The target was a bacterial Pleckstrin homology domain-containing protein.

Target sequence: MENKVEIQDGQLIVVPQGVTKLAAVKDEIIVPLDHVVGASIDTGILNDRKGLKMPGTAMPGYWAGSFHKDSEITFFNVKQSSTPIVIQLKDDKYSRLVLGTENPRNLVELINNAI

Starting antibody Fv, numbered sequentially along each chain: VH: EVQLVESGGGLVQPGGSLRLSCAASGFSIRGKLLNWVRQAPGKGLEWVGEIRKTSYGETTHYAESVKGRFTISRDDSKNSLYLQMNSLKTEDTAVYYCARFGVGINVDTGTPDNVAPWGQGTTVTVSS VL: DIVMTQTPLSLSVTPGQPASISCKSSQSLVKRNGKNLLNWVLQKPGQSPQRLIYEASNRDSGVPDRFSGSGSGTDFTLKISRVEAEDVGVYYCMQYYKPPTFGQGTKLEIK

The predicted pose of the binder on its target:
């Protein structure tokens, strides 16, 4: 899957995996859990492209990098075929992270139990 | 096998400097909050300082007794933690430990990652 | 700083008898998710510290079940149901809710 998500010592860690490291998402993301509002699965989020602006990269079937809309920045690293996880943030550079992961339902539960 | 190993201790005169190292093995320090703790001869445990790394940079905090004299750094690519000690005083004489206090979750299995090792310590003696 | 106060500072216990150590913090250690950021640490004679209990009540792997931690907020207790000779050493409570601080330590000896 595109990402591995870890929770360590009060921090949320997003680690890009495999070929997705070659795109616009080379570096891991490490944010304090205090910035995390919640996590959910949003199967429709990849169908709403209205108003999204670069510098992120969208290729056929793949969303990568930072996308701007309404003064908010959303980080994507997700294939169109994946079940997207949305991690909502506050007081952060990113308003949210949209990620493909191995076990999305379980990970959402783990994140929501840790905040 | 999970370990933290401190090194770099020794005898130094007041006003001198030493640099301690802490090498982690069997686990990654990435994303973890790491600490230096010291114990003066016959005394209790005293926290020295901490370091964490986020996408926004490194954040350090220090005990008042060492602030301005000690600097903590980390090199995640070398899986190592460092303590630079300057302007040493006799009251800095202690065994120095590195340690992790927190807990985590292994995302791949959903299982706890609660390994919180203490090192074996390295002795610093500040004496004329 | 959060002050951690241990009582007693010294215990002398007959083998097979229970022991209890109190730890009080000057501020609450509970996070909004209900976890208390308090550890119990044992330093055996001539050894490095080792964690026994994390998050107030969870035993680390390999810690005998005669050790138990309890409490929440500002009041915490470590109990040893039957003290054995190998339990001698100094017991510390410590918090990591804010910059970490340690209690003074409780020295456990066998009578």
């Amino acid at each position: 899957m595109e990402n591995k998500v870890e929770i360590q010592d009060g921090q949320l860690i997003v680690v890009p995996q495999g070929v997705t490291k070659l795109a616009a998402v080379k570096d891991e993301i490490i944010v304090p859990l205090d910035h995390v509002v919640g996590a959910s699965i949003d199967t429709g989020i990849l169908n709403d492209r209205k108003g999204l602006k670069m510098p992120g990269t969208a290729m056929p079937g793949y969303w990568a990098g930072s996308f701007h809309k309404d003064s908010e920045i959303t980080f994507f690293n997700v294939k169109q075929s994946s079940t997207p996880i949305v991690i909502q943030l506050k007081d952060d550079k990113y308003s949210r992270l949209v990620l493909g992961t191995e076990n999305p339902r379980n990970l959402v539960e783990l994140i929501n139990n840790a905040i | 096998e999970v370990q933290l190993v401190e090194s770099g201790g020794g005898l130094v005169q007041p006003g001198g400097s030493l640099r301690l190292s802490c090498a982690a093995s069997g686990f990654s320090i990435r994303g973890k909050l790491l600490n230096w703790v010291r114990q003066a001869p016959g005394k209790g445990l005293e926290w020295v300082g901490e370091i964490r790394k986020t996408s926004y940079g490194e954040t350090t905090h220090y005990a008042e007794s060492v602030k301005g004299r000690f600097t903590i750094s980390r090199d995640d690519s070398k899986n190592s933690l460092y303590l630079q000690m300057n302007s040493l005083k006799t009251e800095d004489t202690a065994v120095y430990y590195c340690a992790r206090f927190g807990v985590g979750i292994n995302v791949d299995t959903g299982t706890p990652d609660n390994v919180a090792p203490w090192g074996q310590g390295t002795t610093v003696t500040v004496s004329s | 700083d959060i002050v951690m106060t241990q009582t007693p500072l010294s215990l002398s216990v007959t083998p097979g008898q229970p022991a209890s150590i109190s730890c009080k913090s000057s501020q609450s250690l509970v996070k909004r998710n209900g976890k208390n950021l308090l550890n119990w640490v044992l330093q055996k004679p001539g050894q490095s510290p080792q964690r026994l209990i994390y998050e107030a009540s969870n035993r680390d792997s390999g810690v005998p079940d005669r050790f138990s931690g309890s409490g929440s907020g500002t009041d915490f207790t470590l109990k040893i149901s039957r003290v054995e000779a190998e339990d001698v050493g100094v017991y510390y409570c410590m918090q990591y809710y804010k910059p970490p601080t340690f209690g003074q330590g409780t020295k456990l000896e066998i009578k």

All structures and binding outcomes described here were computed, and none was measured in an assay.

Step 1, heavy-chain I105F in CDR-H3, left predicted affinity about the same. Ile105 had lain against target Ile7 and Leu110. Phenylalanine kept the Leu110 contact and the main-chain hydrogen bond to Ile7 but lost the side-chain contact with Ile7. The larger ring offered no apparent advantage, and isoleucine stayed.

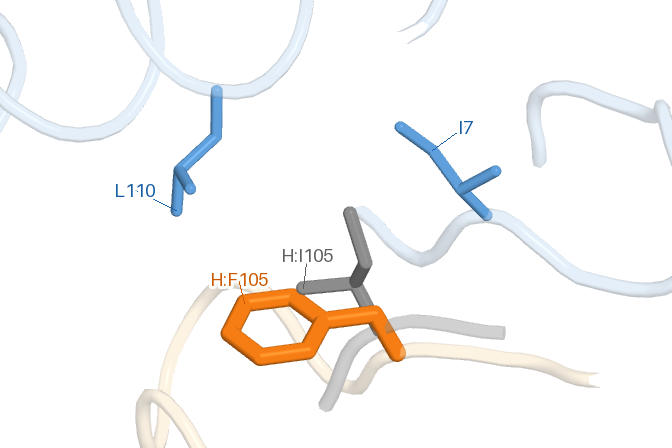
Heavy-chain I105F beside target Ile7 and Leu110, with the old side chain in gray, the new one in orange and target residues in blue. These views use one predicted model apiece and draw its polar contacts as dashes; the text counts only contacts that most of the models share.

Step 2, heavy-chain V107L in CDR-H3, increased predicted affinity greatly. Valine had touched target Val5, Glu6 and Leu107. Leucine kept these, reached target Ile7, Leu110 and Ile111, and formed a main-chain hydrogen bond with Val5. The longer side chain probably filled the hydrophobic space between the target's strand and helix more completely, outweighing the loss of heavy-chain Ile105's side-chain contacts. This became the best design so far.

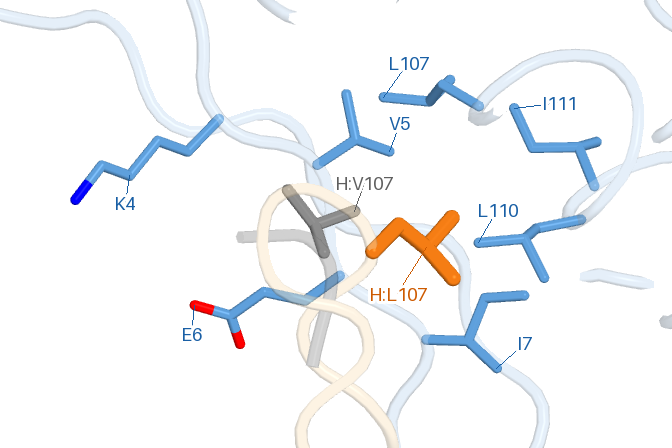
Heavy-chain V107L among target Val5, Glu6, Ile7, Leu107, Leu110 and Ile111.

Step 3 added heavy-chain G31Y in CDR-H1, and the modelled interaction got stronger. Glycine had offered only a backbone hydrogen bond to target Gln11. Tyrosine gave that up and spread across target Gln8, Ile13, Val15, Glu28 and Ile30, and covering this partly hydrophobic surface likely drove the gain. Nearby, heavy-chain Lys53 gained a salt bridge to target Glu28, while heavy-chain Arg30 lost its bridge to target Glu6. The mutation was carried forward with V107L.

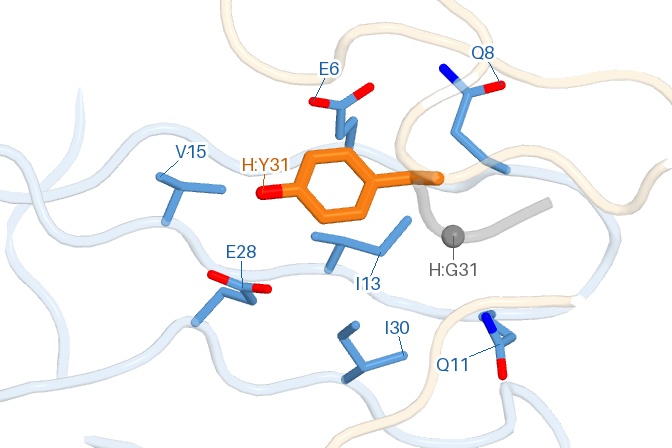
Heavy-chain G31Y with target Gln8, Gln11, Ile13, Val15, Glu28 and Ile30.

In step 4, light-chain K31N in CDR-L1 performed about as well in silico as the best design so far. Lysine's salt bridge to target Asp34 disappeared, and asparagine found no lasting partner. That charge pair seemed dispensable, as salt bridges can be when water competes for both partners. The mutation was not kept.

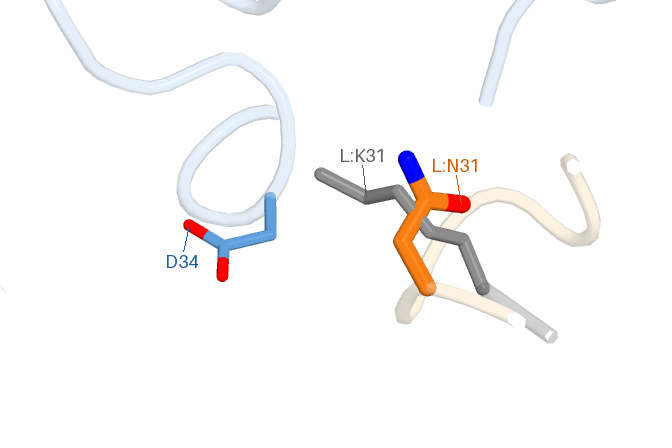
Light-chain K31N near target Asp34.

With heavy-chain R100Q in CDR-H3, step 5, predicted affinity decreased sharply. Arginine had formed a salt bridge with target Asp9 and a hydrogen bond with target Gln8, whereas neutral glutamine only hydrogen-bonded to Asp9. Backbone hydrogen bonds from heavy-chain Val103 and Leu107 were lost too. The arginine may therefore have both matched the acidic side chain and helped seat CDR-H3, and it was retained.

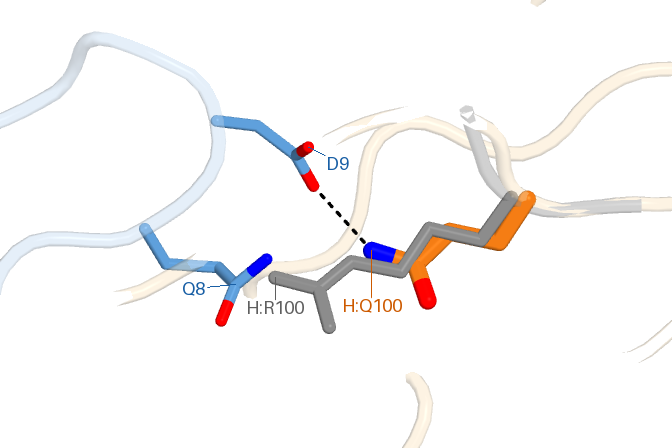
Heavy-chain R100Q with target Gln8 and Asp9.

Step 6, heavy-chain K53Y in CDR-H2, underperformed the best design so far in silico and was dropped. Tyrosine still rested against target Ile30, but lysine's salt bridge to target Glu28 and its backbone hydrogen bond to target Gln11 were gone. A flexible, positive side chain apparently suited this mixed acidic and hydrophobic spot better than a neutral ring.

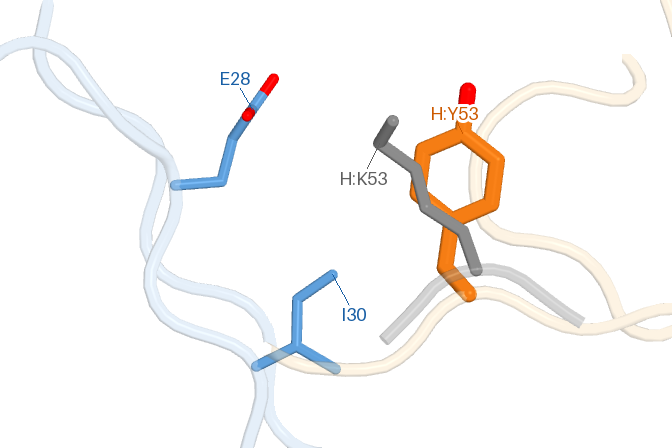
Heavy-chain K53Y beside target Glu28 and Ile30.

Step 7 tried heavy-chain R30S in CDR-H1, and predicted affinity held steady. The salt bridge from arginine to target Glu28 was lost, and the short serine made no persistent contact. Heavy-chain Lys53 still paired with that glutamate, which may have made the arginine redundant. Arg30 remained in the heavy chain.

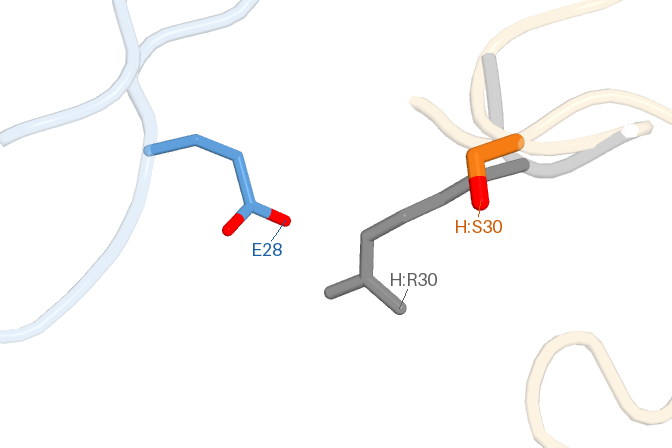
Heavy-chain R30S near target Glu28.

In step 8, heavy-chain Y31W left the modelled interaction about as strong as before. Tryptophan covered the same target residues as tyrosine, suggesting that a broad aromatic face mattered more than the particular ring. Heavy-chain Lys53 lost its salt bridge to target Glu28 without a net penalty, so that bridge alone may not explain step 6. Tyrosine stayed.

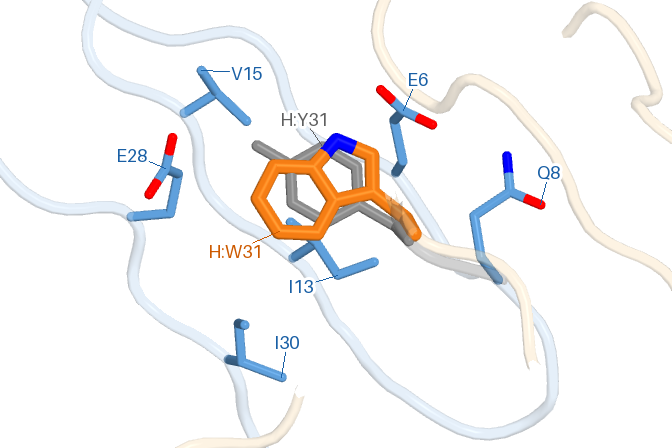
Heavy-chain Y31W with target Gln8, Ile13, Val15, Glu28 and Ile30.

Heavy-chain S55T in CDR-H2, step 9, was expected neither to help nor to hurt. Serine and threonine both hydrogen-bonded to the backbone of target Ile30, consistent with their shared hydroxyl group. The extra methyl found no new contact, and the mutation was set aside.

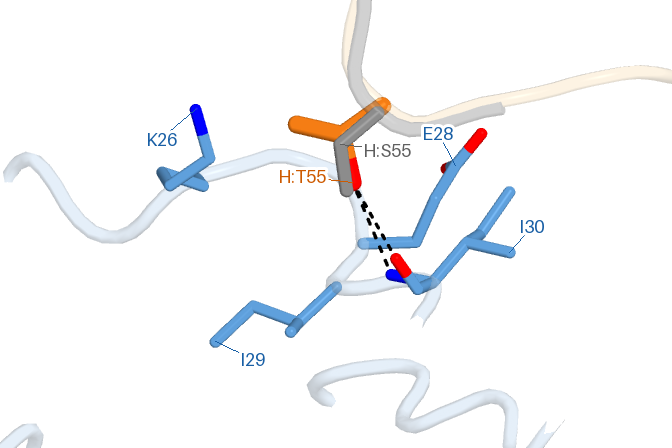
Heavy-chain S55T alongside target Lys26, Glu28, Ile29 and Ile30.

Step 10, heavy-chain S55R, also made little difference to predicted affinity. Arginine replaced serine's bond to the target backbone with contacts to target Ile30 and Pro32, a hydrogen bond to His35 and a salt bridge to Asp92. Elsewhere, heavy-chain Asp108 lost its hydrogen bond to target Val5. That loss, or the cost of ordering and desolvating a long charged side chain, may have cancelled the gains. Serine was kept.

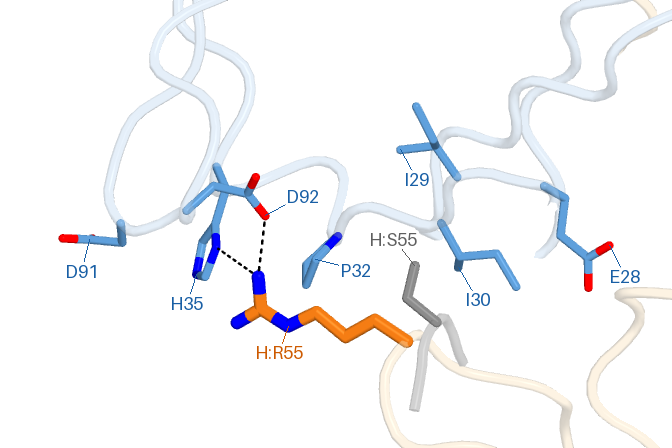
Heavy-chain S55R with target Ile30, Pro32, His35 and Asp92.

In step 11, heavy-chain R52K in CDR-H2 roughly matched the best design so far in silico and was not adopted. Arginine had hydrogen-bonded to target Gln11 and the backbone of target Asp9, while lysine only grazed Gln11. The contacts did not explain why losing those bonds cost so little.

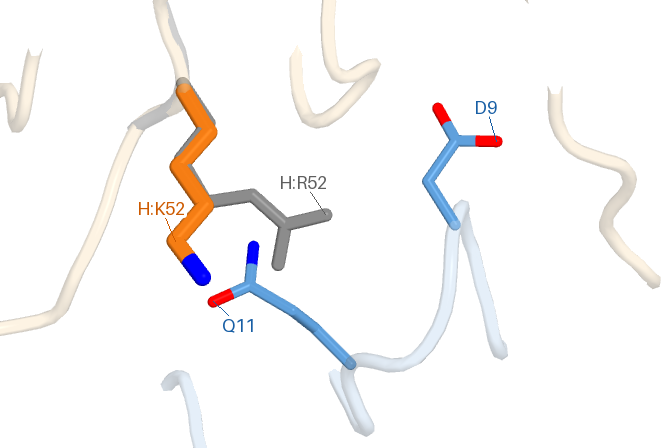
Heavy-chain R52K near target Asp9 and Gln11.

Step 12, heavy-chain R52Q, left predicted affinity essentially unchanged. Glutamine preserved the bond to the backbone of target Asp9 and still leaned on target Gln11, though without hydrogen-bonding to it. Together with step 11, this suggested that the position strictly required neither the charge nor the full set of bonds. Arginine stayed.

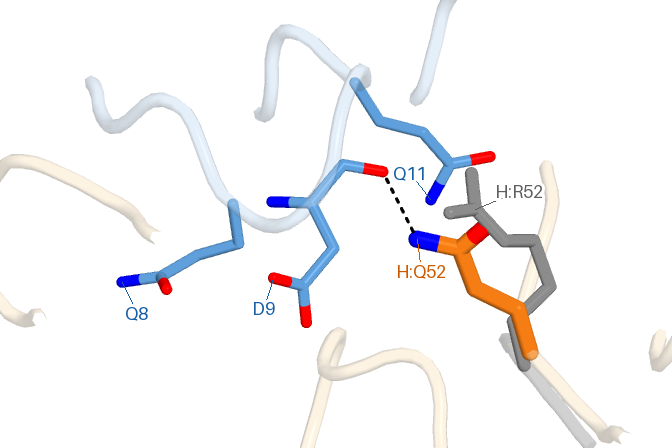
Heavy-chain R52Q with target Gln8, Asp9 and Gln11.

Step 13 introduced heavy-chain I105M in CDR-H3, with no real change in the strength of the modelled interaction. Like phenylalanine earlier, methionine held the main-chain bond to target Ile7 and touched target Leu110, but gave up the side-chain contact with Ile7. It was not carried forward.

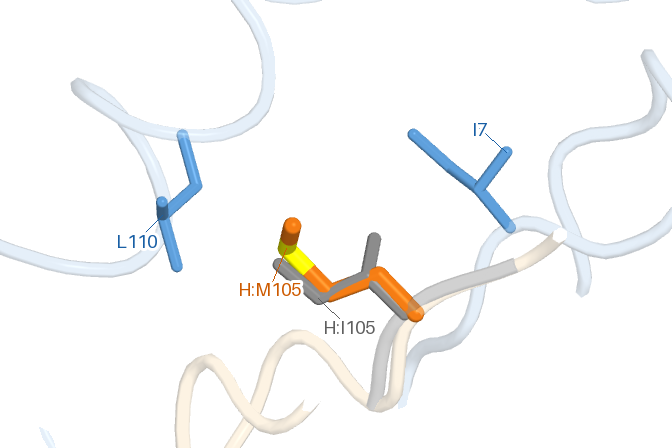
Heavy-chain I105M beside target Ile7 and Leu110.

After heavy-chain I105V in step 14, predicted affinity was again similar. The shorter valine stayed against target Ile7 but no longer reached target Leu110. Every residue tried here was hydrophobic and kept the main-chain bond to Ile7, which may explain the tolerance for different sizes. Isoleucine was retained.

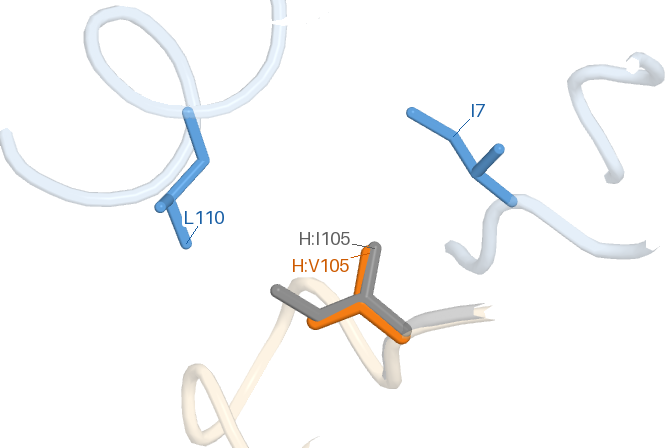
Heavy-chain I105V beside target Ile7 and Leu110.

Step 15, heavy-chain L33H in CDR-H1, gave much lower predicted affinity and was discarded. Histidine kept leucine's backbone hydrogen bond and side-chain contact with target Asp9, and also touched target Gln11. However, heavy-chain Arg52 lost its hydrogen bonds to those residues, and heavy-chain Tyr31 slipped off target Val15. Since R52K had shed the same bonds harmlessly, their loss was an incomplete explanation. The polar ring may have fitted poorly in a space suited to leucine and disturbed its neighbours.

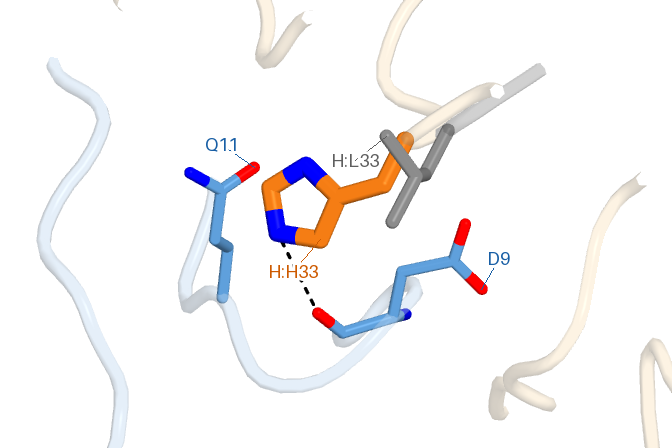
Heavy-chain L33H with target Asp9 and Gln11.

In step 16, heavy-chain R100N weakened the modelled interaction and was not kept. Asparagine hydrogen-bonded to target Asp9 but lacked arginine's salt bridge and its bond to target Gln8. As with glutamine, heavy-chain Leu107 lost its main-chain bond to target Val5, and heavy-chain Ile105 left target Leu110. Both neutral amides thus pointed to a need for arginine's charge, its reach, or both.

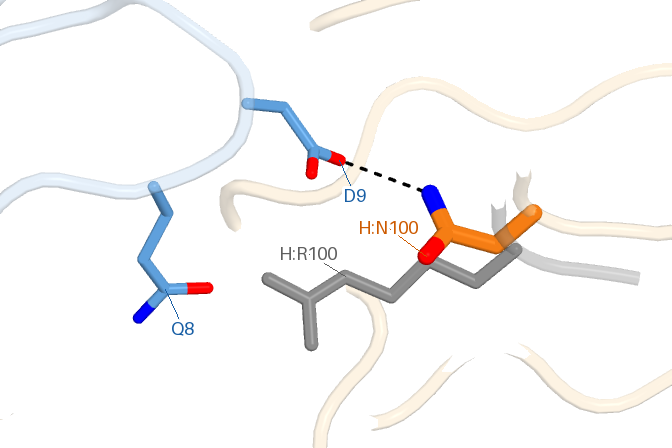
Heavy-chain R100N with target Gln8 and Asp9.

The best design overall was heavy-chain G31Y+V107L. It far outperformed the starting antibody in silico, and its interface was predicted with confidence.

Final sequence: VH: EVQLVESGGGLVQPGGSLRLSCAASGFSIRYKLLNWVRQAPGKGLEWVGEIRKTSYGETTHYAESVKGRFTISRDDSKNSLYLQMNSLKTEDTAVYYCARFGVGINLDTGTPDNVAPWGQGTTVTVSS VL: DIVMTQTPLSLSVTPGQPASISCKSSQSLVKRNGKNLLNWVLQKPGQSPQRLIYEASNRDSGVPDRFSGSGSGTDFTLKISRVEAEDVGVYYCMQYYKPPTFGQGTKLEIK

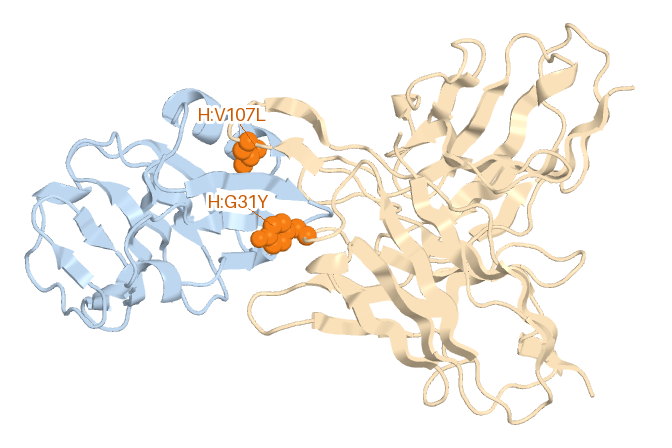
The whole final complex, with the target in pale blue, the binder in pale orange and the side chains of heavy-chain G31Y+V107L as orange spheres.

For this target, the predictions favored hydrophobic coverage on either side of a charged anchor. Leucine suited heavy-chain position 107, between the target's Val5 to Ile7 strand and its Leu107 to Ile111 helix. Heavy-chain position 31 benefited from an aromatic ring, tyrosine or tryptophan, over target Ile13, Val15 and Ile30. Target Asp9 was best served by heavy-chain Arg100 and Leu33, and target Glu28 and Ile30 by heavy-chain Lys53.

The predictions argued against neutral amides at heavy-chain position 100, histidine at 33 and tyrosine at 53. Heavy-chain position 105 accepted several hydrophobic side chains, while heavy-chain positions 30, 52 and 55 and light-chain position 31 tolerated the mutations tried. Adding or removing salt bridges at these tolerant sites hardly moved predicted affinity, and the computed gains came with larger side chains that covered more of the target's hydrophobic surface.